Target, a cupin type-2 domain-containing protein from Simiduia agarivorans: MRNVTQILVIAGLFGTLVPAVNAQTNLQNLQLEGEPGVRVQRLSTDANSSQFYIEIDQAVRPHKHLTHSETIYVIAGEGRMRLGDKTFTLRPGDFVQVPEGEVHGVDVIRTPLKVLSVQAPEFDGTDRVWVE

Starting binder, a nanobody (VHH): QVQLQESGGGLVQAGGSLRLSCAASGSNNFFDEMGWYRQAPGKQRELVAVIGVKPGTYADSVKGRFTISRDNAKNTVYLQMDSLRPEDTAVYYCNAHILYSPENNYWGQGTQVTVSS

Predicted complex (target, then binder):
């Protein structure tokens, strides 16, 4: 598209519209405002699971979830993922199951990498351990 | 641009109570942790309390007297401060962290709490 920057500059993509929490949300049309790096919207949560929409510009450093498994579905972009001792490329449509306690991280190849992240059981913010 | 705005500070007599609030605005990002730090004159900033989605963690000096809580729908964290002592006098800073990003760590401008004897 020719003048994409002009439409986007005024508040085009930044129109600041945030989809309401509905029974149906189109994740490909989401764009989060915020600092470069990682942007996260919690889509829903209950005792059984929590779902997040995540935009990643550069990387998520290696880490693990001590008491949660994580399902990742790639919506857009491209990344190189570490899962344990394996490394592979993430592309739109890819599905990844991260077992509880398994070290994982990603480096972005085509920015932003957009993913759906489902953590089970309910996310509580207390079990992530960074690994370096 | 994410902004953290603290409120609720002020002057209080020893033994009294204050409730601090900190609201995040400028985005609908999910903060996996929010917390309170404080800095007394001539001292380094120190952790007071931090909360994820579940119950919070406290510095030893405030356990049993302070209670942290959050309202995820409002992206707001609270610090209930009871049984205040003169050594609690400090500027209190709100902090928030975006899930999966060690670099997206936001700070408020601070609110003064003064506890007189």
């Amino acid at each position: 598209m020719r003048n994409v920057t002009q439409i986007l500059v005024i508040a085009g993509l930044f129109g600041t519209l945030v989809p309401a929490v509905n029974a149906q949300t189109n994740l490909q049309n989401l764009q989060l405002e915020g600092e470069p790096g990682v942007r996260v919207q919690r889509l829903s949560t209950d005792a059984n699971s929590s779902q997040f929409y995540i935009e990643i510009d550069q990387a998520v450093r290696p880490h693990k979830h001590l008491t949660h498994s994580e399902t990742i579905y790639v919506i857009a972009g491209e990344g190189r993922m570490r899962l344990g001792d394996k490394t592979f490329t993430l592309r739109p449509g890819d599905f990844v199951q991260v077992p509880e306690g398994e070290v994982h991280g990603v480096d972005v190849i085509r920015t932003p990498l957009k993913v759906l992240s489902v953590q089970a059981p309910e996310f509580d913010g207390t079990d992530r351990v960074w690994v370096e | 641009q994410v902004q953290l705005q603290e409120s609720g500070g002020g002057l209080v007599q020893a033994g009294g109570s204050l409730r601090l609030s900190c609201a995040a605005s400028g985005s609908n990002n999910f903060f996996d942790e929010m917390g309170w730090y404080r800095q007394a004159p001539g001292k380094q900033r120190e952790l007071v309390a931090v909360i994820g989605v579940k119950p919070g963690t406290y510095a030893d000096s405030v356990k049993g007297r302070f209670t942290i809580s959050r309202d995820n729908a409002k992206n707001t964290v609270y610090l209930q401060m009871d049984s205040l002592r003169p050594e609690d006098t400090a500027v209190y800073y709100c902090n928030a962290h975006i899930l999966y990003s060690p670099e997206n760590n936001y700070w408020g401008q601070g609110t003064q709490v003064t506890v007189s004897s």

The site took in the target's L32–G37 loop and the V38–R42 strand after it, along with F52, V60, R61, H63 and H65, the E122–T126 loop, R128 and W130. All structures and binding effects described here were inferred by computation, and none was observed in an experiment. Residues were numbered sequentially along each chain, without an antibody numbering scheme. Each variant was made from, and compared with, the best design up to that point, called the template.

N28R, in CDR1, was predicted to weaken binding greatly. The asparagine had formed a hydrogen bond with target Q41, and with arginine the nanobody could not be placed reliably on the target. A long, charged side chain may have been a poor substitute for the short amide. The starting design remained the template.

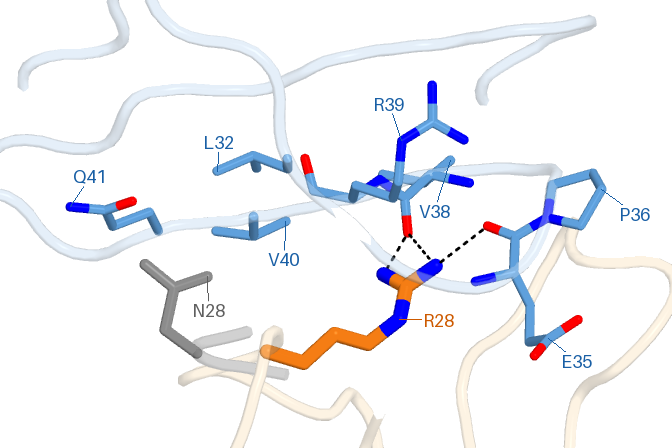
N28R near target L32, R39, V40 and Q41, with the old side chain in gray, the new one in orange and target residues in blue. Each close-up shows one of several predicted models, with close polar atoms joined by dashes; the discussion ignores those that don't recur across predictions.

D32E, also in CDR1, was expected to leave binding about the same. The aspartate had rested against target F123 and formed a salt bridge with R128; glutamate kept only the salt bridge. Elsewhere, binder K54 met target T126, binder Y100 met R128, and binder N104 hydrogen-bonded to the P36 backbone. Either acid seemed able to pair with the arginine, and the mutation was not kept.

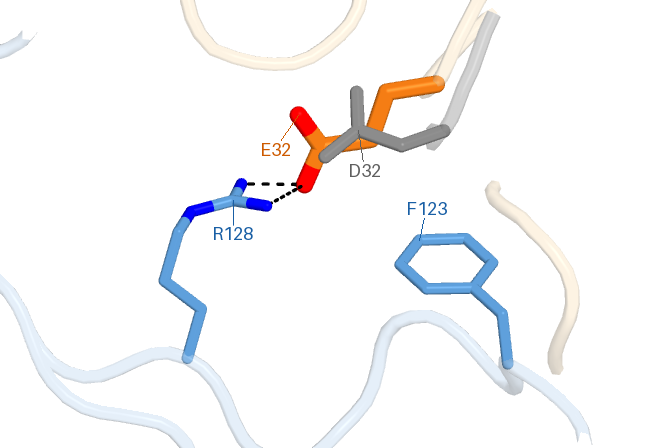
D32E beside target F123 and R128.

N28R+I98N, spanning CDR1 and CDR3, was expected to be a weaker binder. It replaced both the amide bonded to target Q41 and an isoleucine that had lain against target V40, a nonpolar neighbour with little to offer asparagine. No dependable binding arrangement emerged, so contacts could not explain why the setback was smaller than with N28R alone.

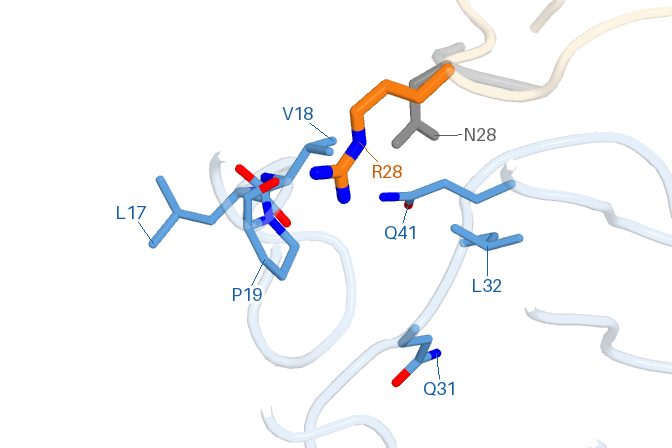
N28R near target Q31, L32 and Q41, with the variant laid onto the template's pose.

H97D+L99A, both in CDR3, was expected to hurt badly. Binder H97 had only grazed target R128, whereas L99 had sat against the hydrophobic group of V40, F52 and F123. The variant's position on the target was uncertain. Alanine may have left that group poorly covered, although its effect could not be separated from that of the new charge at 97.

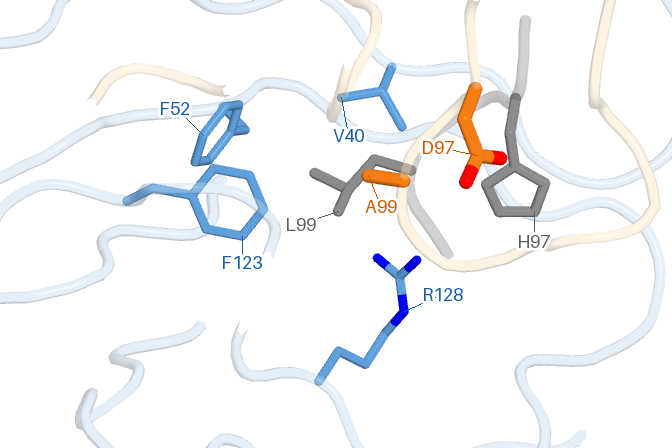
H97D+L99A with target V40, F52, F123 and R128.

G52V+Y100D, in CDR2 and CDR3, was predicted to weaken binding sharply. Binder G52 had made only glancing contact with target D124. Y100 had nestled among target I54, V60, H63 and H65 and hydrogen-bonded to E70 and Q119. The variant had no reliable placement. Trading the ring for an acid near E70 was a plausible cause, but the added bulk at 52 could also have contributed.

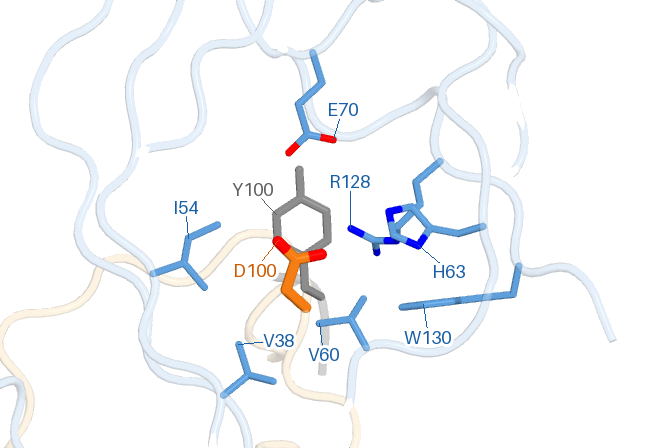
Y100D among target I54, V60, H63 and E70, with the variant superposed on the template's pose.

G52L was expected to give a much weaker binder. Glycine had just brushed target D124, and leucine left no trustworthy complex to inspect. In this template, a large side chain may have been hard to accommodate beside that target loop.

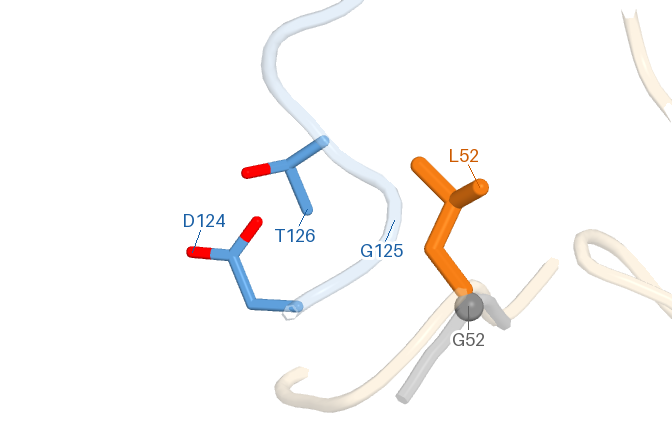
G52L beside target D124, G125 and T126, with the variant laid onto the template's pose.

D32N was expected to hurt. Asparagine has nearly the shape of aspartate but lacks the charge needed for the salt bridge with target R128, and the variant could not be positioned with confidence. Taken with the tolerated D32E, this suggested that charge mattered more here than length. The template was still the starting design.

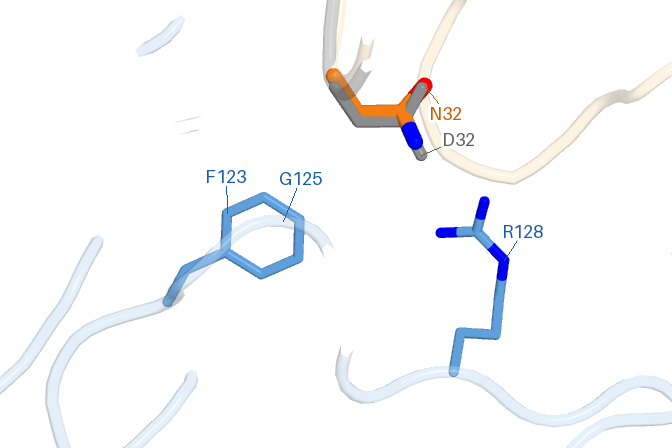
D32N with target F123, G125 and R128.

N29L+P55T, in CDR1 and CDR2, was predicted to strengthen binding greatly. Binder N29 had hydrogen-bonded to the backbone of target E33 and V40 and leaned on R39. Leucine gave up those bonds, stayed against R39 and reached target L32. Neither proline nor threonine at 55 touched the target consistently. Meanwhile, binder N28 settled against target Q41, binder N104 bonded to the P36 backbone, and binder K54 lost its contact with D124. Nonpolar contact with L32 and the aliphatic stem of R39 may have outweighed the lost hydrogen bonds, but removing the proline could also have altered CDR2, so neither mutation could be credited alone. This variant became the template.

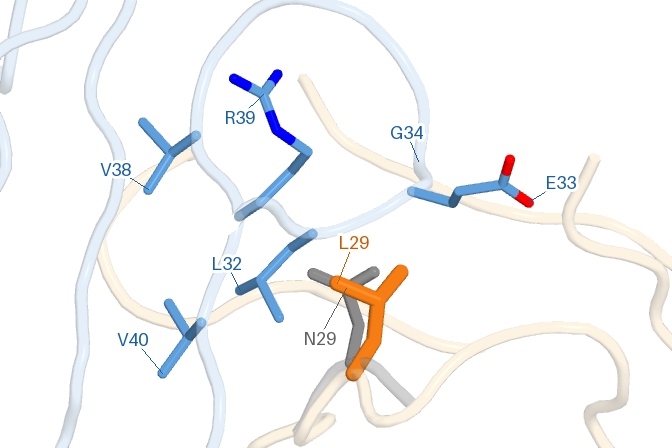
N29L among target L32, E33, R39 and V40.

L29Y+Y100D was expected to be a far weaker binder. It put a bulkier ring where leucine had met target L32 and R39, and removed the tyrosine from among target I54, V60, H63 and H65. No reliable placement was found. Both variants containing Y100D had now fared very poorly, which cast suspicion on that mutation without isolating it.

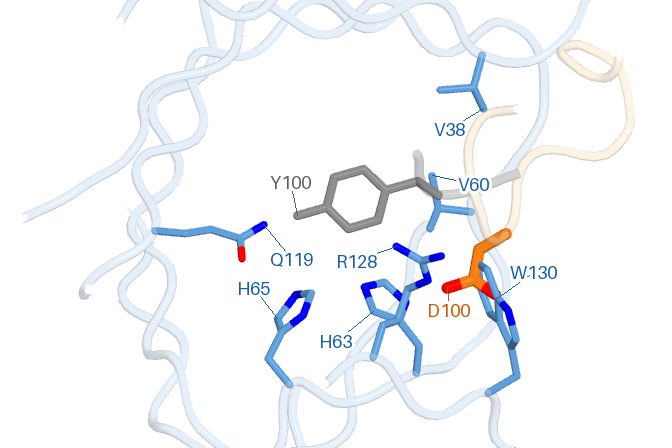
Y100D near target V60, H63, H65 and Q119, with the variant overlaid on the template's pose.

Y106L, at the end of CDR3, was predicted to weaken binding. The tyrosine had lain against target E35 and hydrogen-bonded to its backbone, whereas leucine scarcely reached it. Binder I98 and N104 also lost their contacts with target V38, although binder Y100 gained one with R128. The tyrosine's reach and hydrogen bonding probably helped hold CDR3 against this loop, and it was retained.

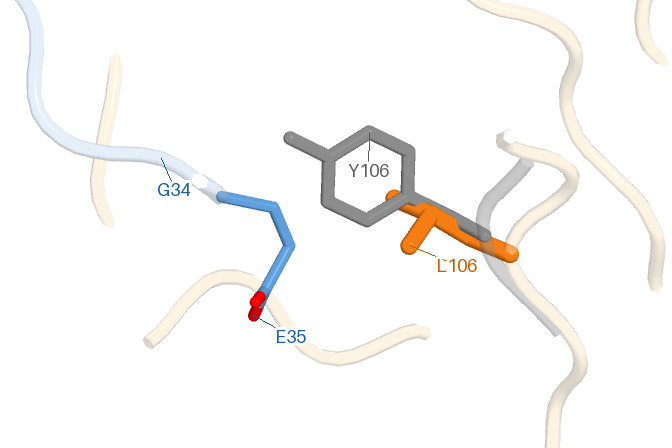
Y106L beside target G34 and E35.

G52L, now made in the N29L+P55T template, was expected to help. Glycine had no consistent target contact here, while leucine rested on T126. Binder Y100 gained contact with target V38 and a hydrogen bond to R128, and framework residue N72 met target R42. In exchange, binder D32, I98 and L99 lost contact with target F123, V38 and F52, respectively. Since the same mutation had been very unfavorable in the starting design, its value depended on the background. Nearby P55T might have let CDR2 accommodate the leucine, though the contacts did not establish this. G52L was carried forward in the new template.

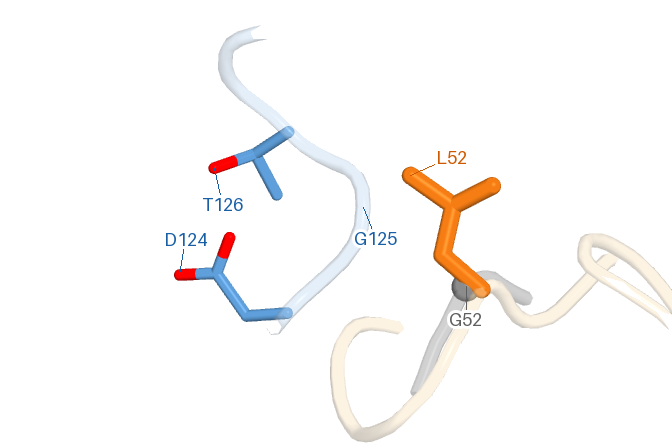
G52L next to target D124, G125 and T126.

S101V, in CDR3, was predicted to weaken binding severely. Serine had both touched target V38 and hydrogen-bonded to its backbone. Valine preserved the touch without the bond, while binder Y100 lost contact with V38 and binder N104 no longer lay against target E35. A small hydroxyl side chain apparently suited this strand edge better than a branched nonpolar one.

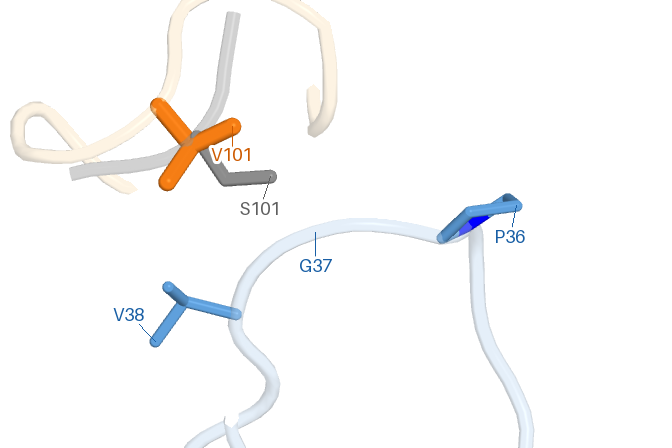
S101V alongside target P36, G37 and V38.

L29V+L52F was expected to hurt considerably. The binder's leucines had contacted target L32 and R39 from position 29, and T126 from position 52. With both replaced, no convincing complex was obtained. Valine may have been too short, phenylalanine too bulky, or both.

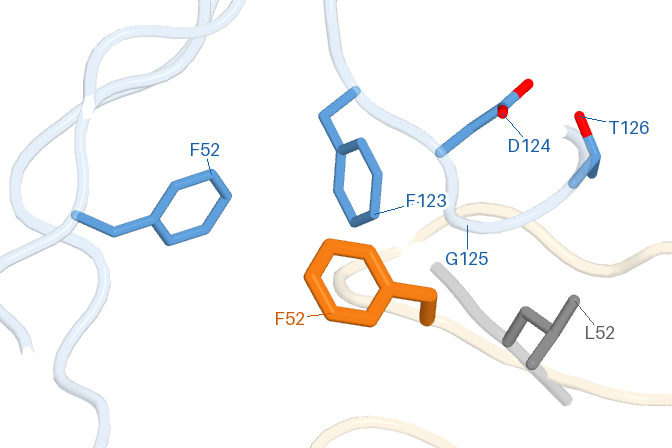
Binder mutation L52F with target F123, D124, G125 and T126.

N28Y+L99M was expected to be a much weaker binder. Tyrosine lay against target Q41 as asparagine had. Binder L99 had only skimmed target R61, R128 and W130 in this template, and methionine instead met V40. The nanobody shifted on the target, bringing its Y100 onto I54 and its P102 onto W130. However, Y100 lost its hydrogen bond to R128 and its contact with W130, and binder S27 lost its bond to the E33 backbone. The shift seemingly cost more than it gained, but it could not be assigned to either mutation.

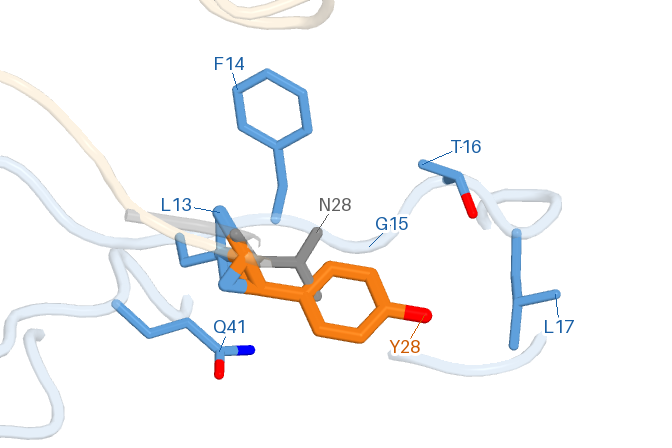
N28Y near target F14, L17 and Q41, with the template binder laid onto the variant's pose.

N28R+N104Y was predicted to weaken binding by a wide margin. Binder N28 had rested on target Q41, and N104 in CDR3 had touched E35 and hydrogen-bonded to the backbone of E35 and V38. The variant's placement was unreliable. Tyrosine might have disrupted those bonds, but N28R alone had already done very poorly in the starting design, so the cost of N104Y remained unclear.

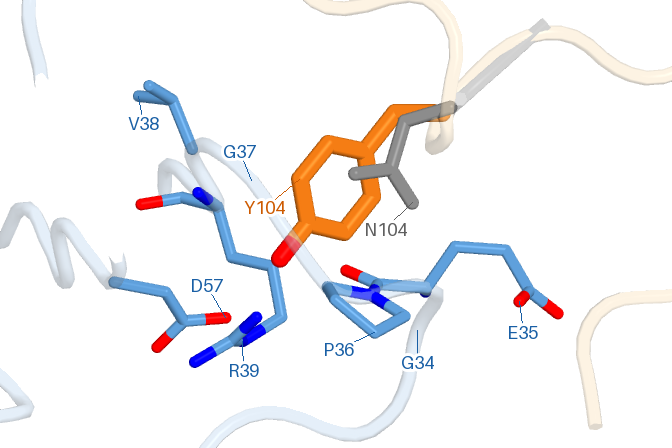
N104Y near target E35, P36, G37 and V38, with the variant superposed on the template's pose.

The best design overall carried N29L+G52L+P55T. It was expected to be a much stronger binder than the starting nanobody, and its interface was predicted with confidence.

Final sequence: QVQLQESGGGLVQAGGSLRLSCAASGSNLFFDEMGWYRQAPGKQRELVAVILVKTGTYADSVKGRFTISRDNAKNTVYLQMDSLRPEDTAVYYCNAHILYSPENNYWGQGTQVTVSS

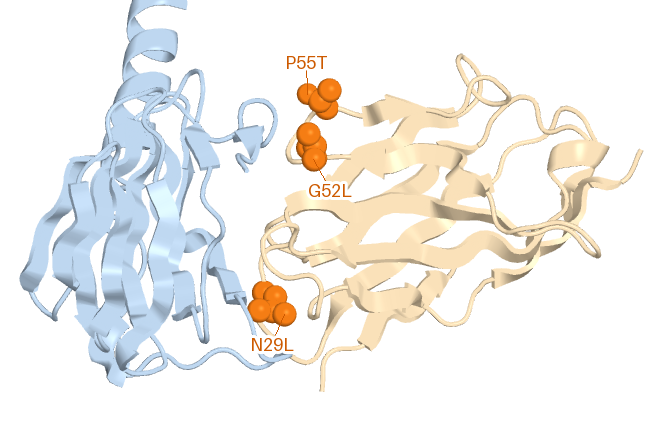
The whole final complex, with the target in pale blue, the binder in pale orange and the side chains changed by N29L+G52L+P55T as orange spheres.

Taken together, the predictions favored a binder that combined nonpolar contact with hydrogen bonds to the target's backbone between E33 and V40. In CDR1, they favored asparagine at 28 beside target Q41, leucine at 29 against L32 and R39 (introduced together with T55), and an acid at 32 to pair with R128. Binder F30 bonded to the V40 backbone and lay against target V40, Q41, R42, F52 and F123, though it was never varied. In CDR2, leucine at 52 against target T126 was favored only once N29L+P55T was present.

In CDR3, the predictions favored keeping the aromatic Y100 among target V38, V60, H63, R128 and W130, with S101, N104 and Y106 supplying hydrogen bonds to the backbone of V38 or E35. Single mutations argued against arginine at 28, a neutral amide at 32, and nonpolar replacements at 101 or 106. Paired mutations argued, less directly, against an acid at 100, tyrosine at 28 or 104, and replacing the leucines at 29, 52 or 99.